An arginine projects from a helix of the target, a zinc ribbon domain-containing protein from Nitrososphaerota, with an aspartate in the adjoining loop and a tryptophan nearby. The binder is an antibody Fv. Nothing here is measured experimentally: structures and binding effects are all computational predictions.

Target sequence: MNTCKLCDNTVENKGKFCIYHNNALDNLNSSYVIWKNRVDYIEREQYLKTLLEISTTGTLIKQVIMDELGR

Starting Fv: VH: EVKLVESGGGLVQPGGSLRLSCATSGFTFSDYFMAWVRQPPGKALEWLAFINNNIDDPTTDYSASVKGRFTISRDNSQSILYLQMNTLRAEDSATYYCARQRRGSPGYEYWGQGTLVTVSA VL: QVLMTQTPLSLPVSLGDQASISCRSSQSLNPLDGPGYVEWYLQKPGQSPKLLIYKSSNRFSGVPDRFSGSGSGTDFTLKISRVEAEDLGVYYCFQLFGNTRTFGGGTKLEIK

Computed backbone of the complex, before any changes:
């Protein structure tokens, strides 16, 4: 019975996250491709930090970003 | 000195075609994302098309007003941006600008002087 | 489709006045569709547009510090603290939203 790294829900498919945080990660990754191809961002870390600075970035997205940045 | 110079504008009948060119110099063209923007006489700016710099399969975006009729392309070896305009209409009459996108934001930091396209019966 | 509405359409001023131009997007932006940056341009009579402000509040190289940009969400403002003759022309806001881009309708800054 494995718990999501970021919340109390059960992990999806023995991974690190529940379905909700995996969906947030998927959305984050899809959005990164859109940004990278249309605004010349060199580094994924800069993209993640930019989203953290935006107050309307969703809580699940911020939690996944913080996990990736090791915070 | 960054320079962008549009050419290929002129008078054309409805239904006709033109190819616009934007000759660039003073920078490494292949490092930059590029765009076309038009302005009908006395009217607001209208974004038309965008191209990034991926070598084999660049990402392109089009405004709904021109999608399917106009094609943006680039020749990195010659440092030239193109706009192929097919099925031209009277409402396509405008000054056409090419522009270089700023790195790190979506803004257009350098613009050409424009080339006039007139679509008239 | 996101529309950018600029107000006012015409802004008559005296030299030395403060000027304020508003730009509003038609919808709230999902941060994943883009950071919601607004870019500002000035087009002087007979000239091509020139970038003034990028990322909503950053002055482009060579732009005087009397220009300032602010705003977030759907509401953005360009301010000119003391209008000079070289500032006259048409101002445009601009936004990237997903894979589309939109200019505002323009604001003409002109002498009373």
């Amino acid at each position: 019975m494995n718990t999501c790294k970021l919340c109390d829900n059960t992990v999806e498919n023995k991974g690190k996250f529940c379905i909700y945080h995996n969906n947030a990660l998927d959305n984050l990754n899809s959005s990164y491709v859109i940004w990278k191809n249309r605004v010349d961002y060199i580094e994924r870390e800069q993209y993640l930090k930019t989203l953290l600075e935006i107050s309307t970035t969703g809580t699940l997205i911020k939690q996944v970003i913080m996990d990736e940045l090791g915070r | 000195e960054v320079k962008l110079v549009e050419s290929g504008g002129g008078l054309v009948q409805p239904g006709g075609s033109l190819r616009l060119s934007c000759a660039t110099s003073g920078f490494t063209f292949s490092d930059y994302f590029m765009a076309w923007v038009r302005q009908p006489p006395g009217k607001a700016l209208e974004w038309l098309a965008f191209i990034n710099n991926n070598i084999d399969d660049p990402t392109t975006d089009y405004s709904a007003s021109v999608k399917g009729r106009f094609t943006i392309s680039r020749d990195n070896s010659q440092s030239i941006l193109y706009l192929q305009m097919n099925t031209l209409r009277a409402e396509d009459s405008a000054t056409y600008y090419c522009a270089r996108q700023r790195r790190g934001s979506p803004g257009y930091e350098y613009w050409g002087q424009g080339t006039l396209v007139t679509v008239s019966a | 489709q996101v529309l950018m509405t600029q107000t006012p359409l015409s802004l008559p001023v005296s030299l030395g006045d403060q000027a304020s131009i508003s730009c509003r997007s038609s919808q709230s932006l999902n941060p994943l569709d883009g950071p919601g940056y607004v870019e500002w341009y000035l087009q002087k009579p007979g000239q091509s547009p020139k970038l003034l402000i990028y990322k909503s509040s950053n002055r482009f190289s060579g732009v005087p510090d009397r220009f300032s940009g602010s705003g977030s969400g759907t509401d953005f403002t360009l301010k000119i603290s003391r209008v000079e003759a070289e500032d006259l022309g048409v101002y445009y806001c601009f936004q990237l939203f997903g894979n589309t881009r939109t200019f505002g309708g323009g604001t003409k800054l002109e002498i009373k």

Numbering is sequential along each chain. Binder residues are marked heavy or light; all others are the target's. Initially, heavy Phe50 and Asp61 meet Arg38, heavy Phe33 covers Asn37 through Asp40, and CDR-L1 lies against Ser31, Trp35 and Ile54. Each round is compared with the parent sequence, the best design so far.

Round 1 puts methionine in place of heavy Phe33, tyrosine in place of heavy Phe50, asparagine in place of heavy Gly104 and lysine in place of light Pro31. Predicted affinity drops sharply. Three packing residues change at once, and no reliable pose emerges to show which matters.

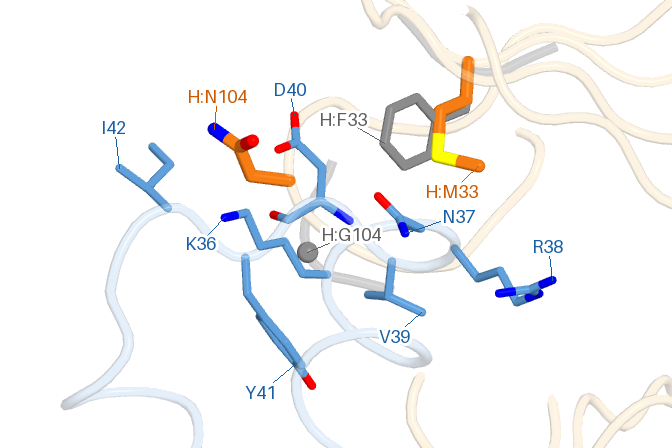
Heavy Met33 and Asn104 overlaid on the parent pose near Lys36 through Ile42, with old side chains gray, new ones orange and target residues blue. Only one of the repeated predictions is pictured each time, with dashes for its possible hydrogen bonds; the text counts only contacts that most of the models share.

Round 2 tries proline in place of heavy Ile55, glycine in place of heavy Arg102 and leucine in place of light Asp33. Predicted binding is essentially level. These positions make at most glancing contact before or after, which may explain the indifference.

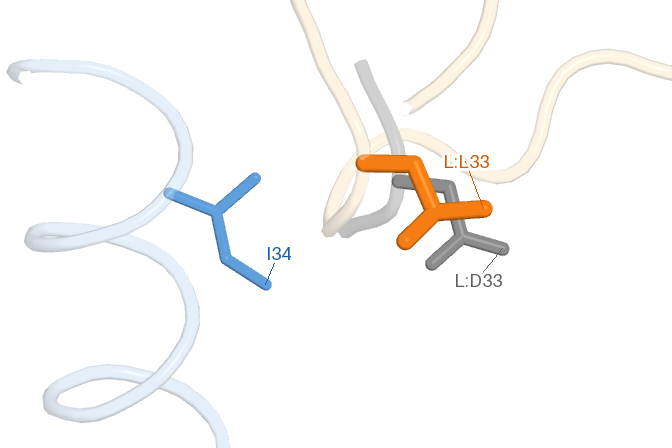
Leucine in place of light Asp33, beside Ile34.

With proline in place of light Leu29, aspartate in place of light Asn30, leucine in place of light Asp33 and asparagine in place of light Phe97, round 3 is expected to outbind the parent sequence. All four carry forward. Light Pro29 only brushes Thr56 and light Leu33 only brushes Trp35, so contacts do not explain the gain.

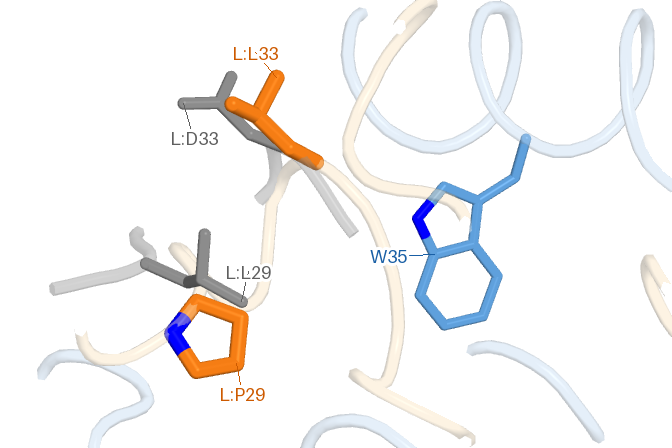
Light Leu33 and Pro29, shown with Trp35.

In round 4, serine in place of light Pro31, tryptophan in place of light Leu33 and threonine in place of light Tyr37 likely disfavor complex formation. The tryptophan reaches Ser31, but the small polar serine abandons proline's packing against Ile54, Thr56 and Thr57. Light Leu32 also loses its backbone hydrogen bond to Ser31.

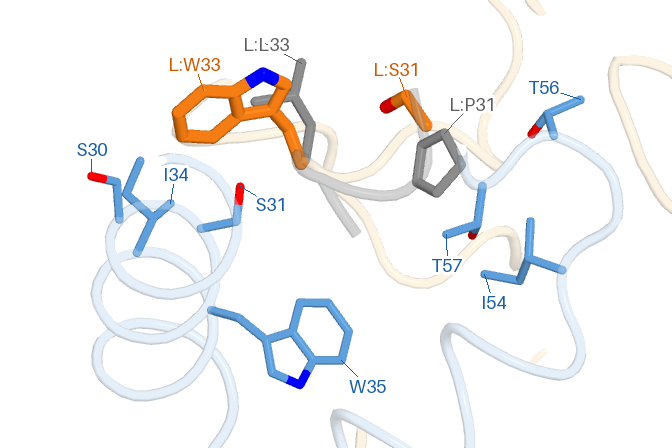
Light Trp33 and Ser31 near the target's Ser31, Trp35 and Ile54.

Round 5 has tyrosine in place of heavy Phe33, asparagine in place of heavy Ser105 and alanine in place of light Gly34. The modelled outcome is a loss. Tyrosine adds a hydrogen bond to the Lys36 backbone but leaves Val39, while heavy Arg103 stops packing against Asp40 and Tyr41, perhaps the greater cost.

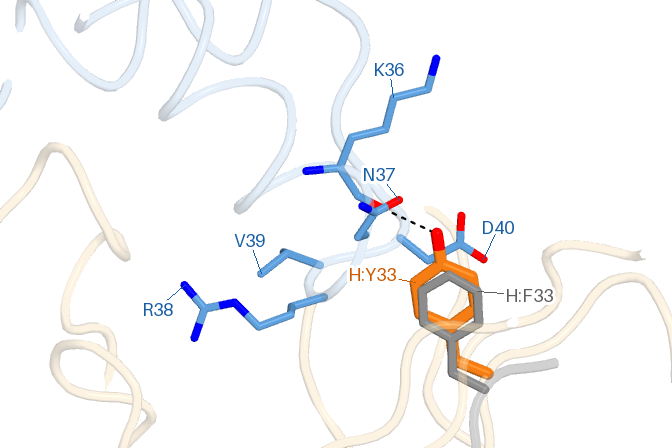
Tyrosine in place of heavy Phe33, beside Lys36 through Asp40.

Round 6 puts arginine in place of heavy Gln101, leucine in place of light Val38 and tyrosine in place of light Arg101. Predicted affinity plunges. A like charge near Arg38 is removed, but glutamine's hydrogen bond to the Arg38 backbone goes too. The new arginine finds no partner, and heavy Arg103 loses its salt bridge to Asp40.

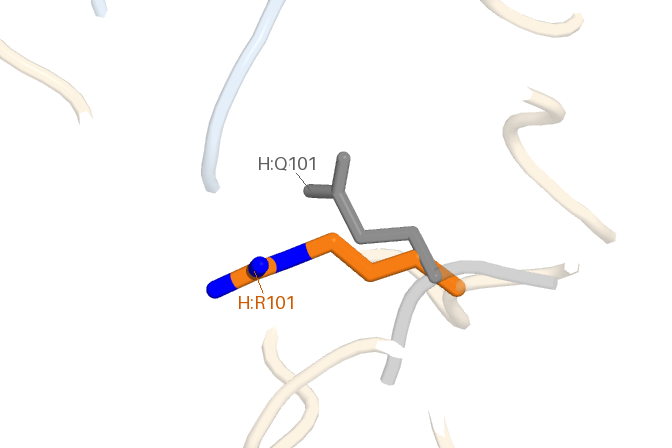
Arginine in place of heavy Gln101, the old binder overlaid on the new pose, with no target residue close enough to draw.

For round 7, with leucine in place of heavy Phe50, phenylalanine in place of light Leu33 and serine in place of light Gly98, predicted binding heads downward. Both new light residues hydrogen-bond to Arg38 through backbone. However, leucine only grazes the arginine that the ring packed against, and heavy Asp61 loses its salt bridge there, suggesting a poor exchange.

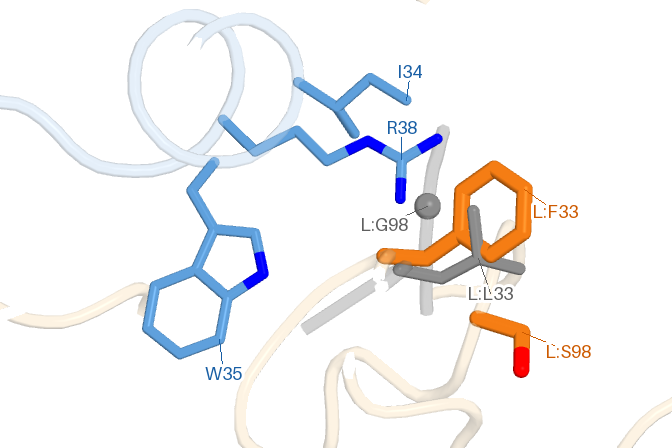
Light Phe33 and Ser98 with Ile34, Trp35 and Arg38.

Given alanine in place of light Pro35, arginine in place of light Leu96 and phenylalanine in place of light Asn99, round 8 is expected to underperform the parent sequence. Phenylalanine gains packing on Ile34 and Arg38, apparently too little to offset losing the proline ring against Trp35.

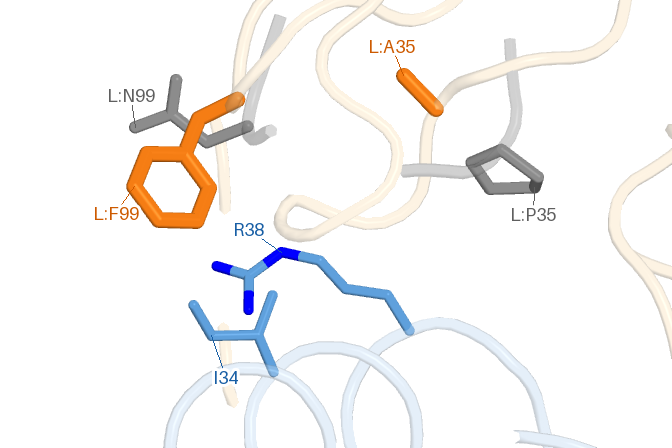
Light Ala35 and Phe99 with Ile34 and Arg38, the old binder overlaid on the new pose.

In round 9, arginine in place of heavy Phe33, glutamine in place of heavy Asn52 and tyrosine in place of light Leu32 likely hinder complex formation severely. The arginine pairs with Asp40 and glutamine keeps the bond to the Asn37 backbone. Yet Arg38 loses heavy Phe50 and Asp61, and tyrosine gives up leucine's nonpolar contact with Ile61.

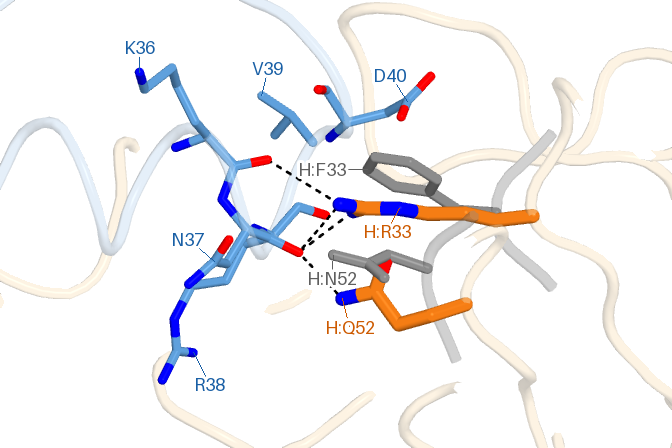
Heavy Arg33 and Gln52 beside Lys36 through Asp40.

Round 10 brings asparagine in place of heavy Phe33, glycine in place of heavy Arg102 and threonine in place of light Ser56. The modelled outcome is an improvement, and all three carry forward. The ring's packing and heavy Arg103's salt bridge vanish, but Asp40 gains a backbone hydrogen bond from heavy Gly104 and packing from heavy Pro106. Light Leu33 settles against Ile34. Glycine may let CDR-H3 rearrange, though it brought no gain in round 2's combination.

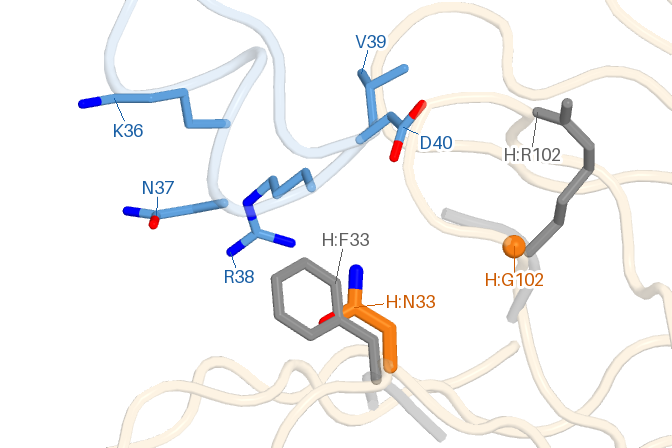
Heavy Asn33 and Gly102 near Lys36 through Asp40.

Round 11 puts alanine in place of light Leu32, proline in place of light Leu33 and glycine in place of light Tyr37. Predicted affinity falls steeply. The pose shifts: proline reaches Leu51 and Ile61, but alanine is too short to pack as leucine did, and light Pro31 loses Trp35 and Ile54.

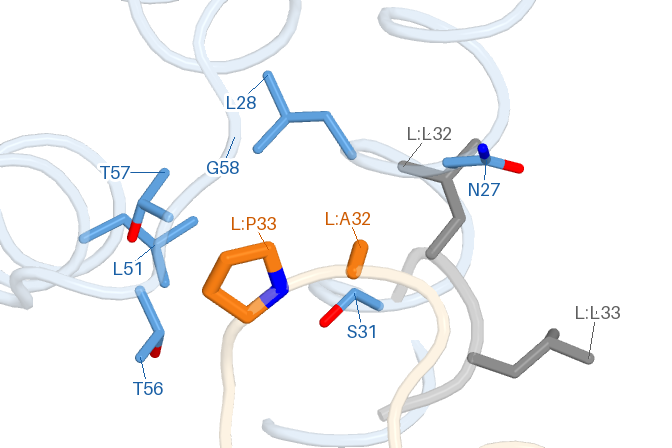
Light Pro33 and Ala32 near Ser31 and Leu51, the old binder overlaid on the new pose.

Round 12 combines glutamine in place of heavy Asn54, serine in place of heavy Gly104, glutamine in place of light Leu32 and aspartate in place of light Gly34. Predicted binding turns sharply downward, with no dependable pose. Polar groups may be unwelcome where leucine met Ile61 and glycine skimmed Trp35 and Val39.

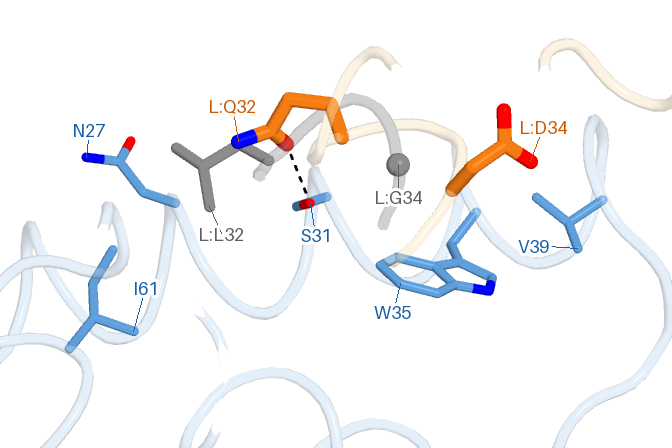
Light Gln32 and Asp34 with Ser31, Trp35, Val39 and Ile61.

With asparagine in place of light Leu33, leucine in place of both light Gly34 and light Pro35, and threonine in place of light Asn99, round 13 is expected to trail the parent sequence. Light Leu35 extends to Tyr47, Thr50 and Leu51, but asparagine surrenders the nonpolar contact with Ile34. Backbone hydrogen bonds from light Pro31 to Trp35 and heavy Gly104 to Asp40 also disappear.

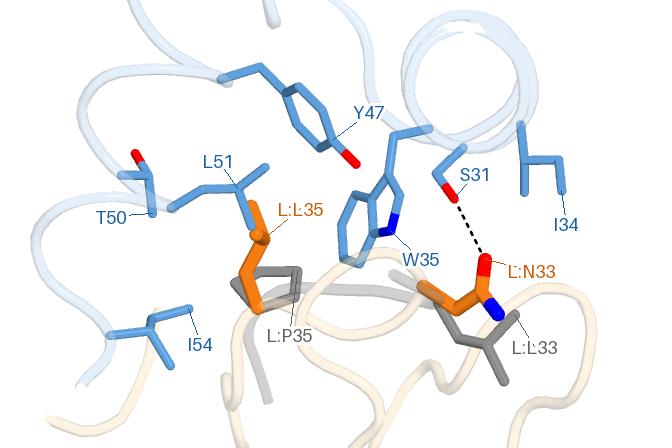
Light Leu35 and Asn33 among Ile34, Trp35, Tyr47 and Leu51.

In round 14, serine in place of heavy Asn52, leucine in place of heavy Thr59 and aspartate in place of heavy Ser105 likely disfavor the complex strongly. Leucine packs against Asn37, but the shorter serine misses its backbone, and Arg38 again loses heavy Phe50 and Asp61. The new aspartate may also be repelled by Asp40.

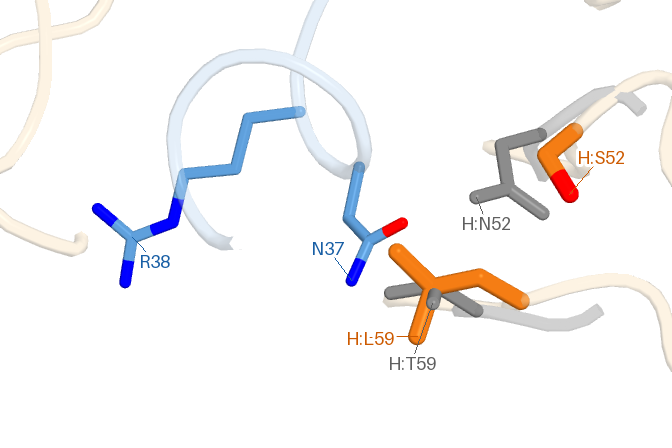
Heavy Leu59 and Ser52 beside Asn37 and Arg38.

Round 15 has phenylalanine in place of heavy Asn33, arginine in place of heavy Gln101 and glutamate in place of heavy Pro106. The modelled outcome is a gain, and all three carry forward. The restored ring packs against Asn37, Asp40 and Tyr41. Arginine trades a bond to the Val39 backbone for a salt bridge with Asp40, which heavy Ser105 also hydrogen-bonds; glutamate makes no lasting contact. The same arginine found no partner in round 6, so its surroundings appear to matter.

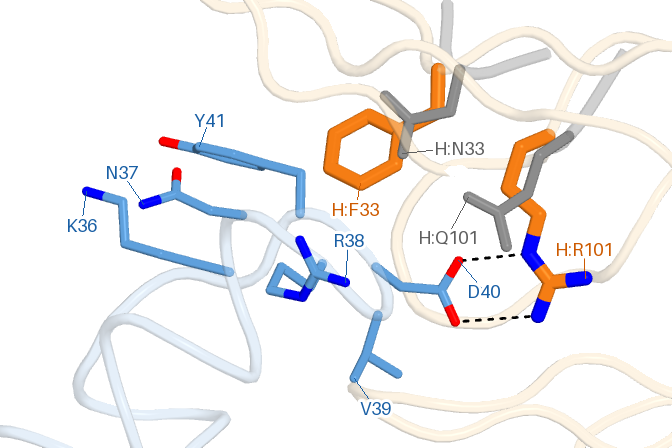
Heavy Phe33 and Arg101 beside Lys36 through Tyr41.

Round 16 puts valine in place of heavy Arg103 and arginine in place of both heavy Ser105 and light Asn97. Predicted affinity drops steeply. Valine loses the long side chain's packing on Tyr41. Heavy Arg105 reaches Val39, but the pose shifts, breaking heavy Arg101's salt bridge and light Pro31's contacts.

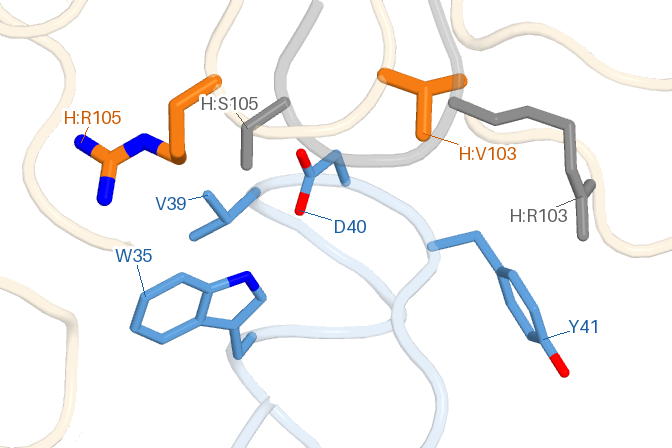
Heavy Arg105 and Val103 near Val39, Asp40 and Tyr41.

Round 17 tries proline in place of heavy Phe50, tyrosine in place of heavy Gly104, and valine in place of both light Pro31 and light Leu33. Predicted binding moves far downward. Tyrosine gains Tyr41 and light Val31 keeps proline's contacts, so likelier causes are the missing ring at Arg38 and lost packing on Ile34.

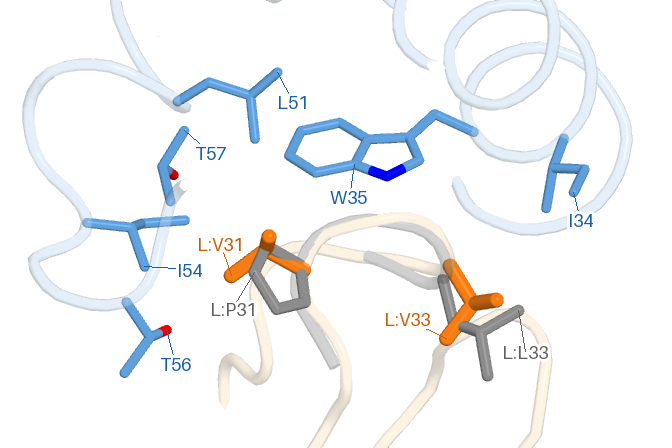
Light Val31 and Val33 near Ile34, Trp35, Leu51 and Ile54.

With leucine in place of heavy Phe33, threonine in place of light Gly34, alanine in place of light Pro35 and asparagine in place of light Gly98, round 18 is expected to fall far short of the parent sequence. Three contacting residues change together, and without a trustworthy pose the cause stays open.

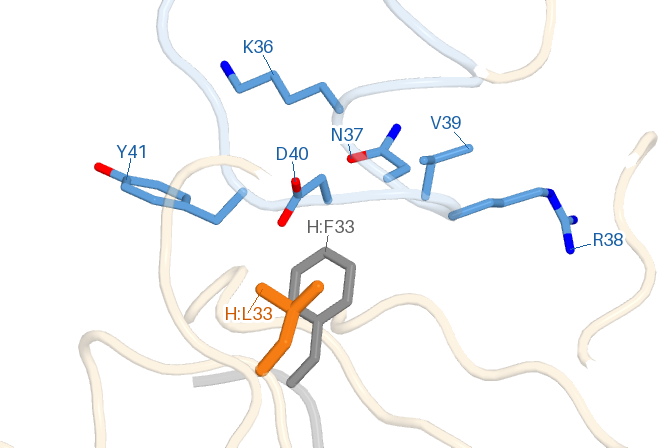
Leucine in place of heavy Phe33, near Lys36 through Tyr41.

The best design overall comes from round 15. It has a confidently modelled interface and is predicted to bind far better than the starting Fv.

Its sequence: VH: EVKLVESGGGLVQPGGSLRLSCATSGFTFSDYFMAWVRQPPGKALEWLAFINNNIDDPTTDYSASVKGRFTISRDNSQSILYLQMNTLRAEDSATYYCARRGRGSEGYEYWGQGTLVTVSA VL: QVLMTQTPLSLPVSLGDQASISCRSSQSPDPLLGPGYVEWYLQKPGQSPKLLIYKTSNRFSGVPDRFSGSGSGTDFTLKISRVEAEDLGVYYCFQLNGNTRTFGGGTKLEIK

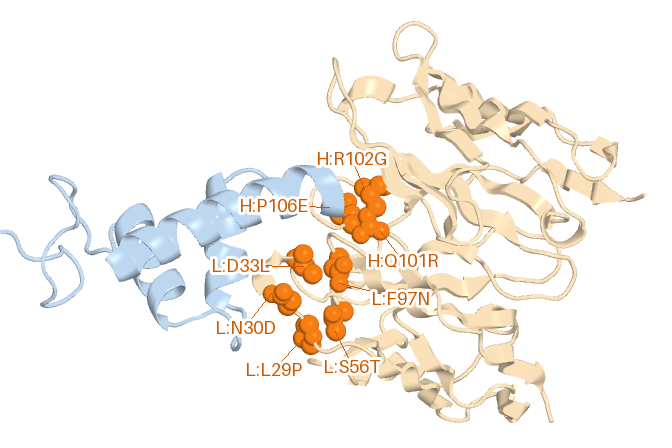
The whole final complex, target pale blue and binder pale orange, with side chains that differ from the start as orange spheres.

Because substitutions always come in groups, single-position preferences are inferences. The predictions favor holding Arg38 with an aromatic ring at heavy 50 and a carboxylate at heavy 61, while heavy Asn52 hydrogen-bonds to the Asn37 backbone. Asp40 and Tyr41 suit arginines at heavy 101 and 103, a hydroxyl at heavy 105 and phenylalanine at heavy 33, although one improved design lacks that ring. Ser31, Ile34, Trp35 and Ile54 suit nonpolar CDR-L1 side chains: prolines at light 31 and 35, and leucines at light 32 and 33.

The predictions argue against gaining contacts at the expense of heavy Asp61's salt bridge or CDR-L1's backbone hydrogen bonds. They also discourage replacing light Leu32 or adding side chains at heavy Gly104 and light Gly34, since every variant that does so fares worse.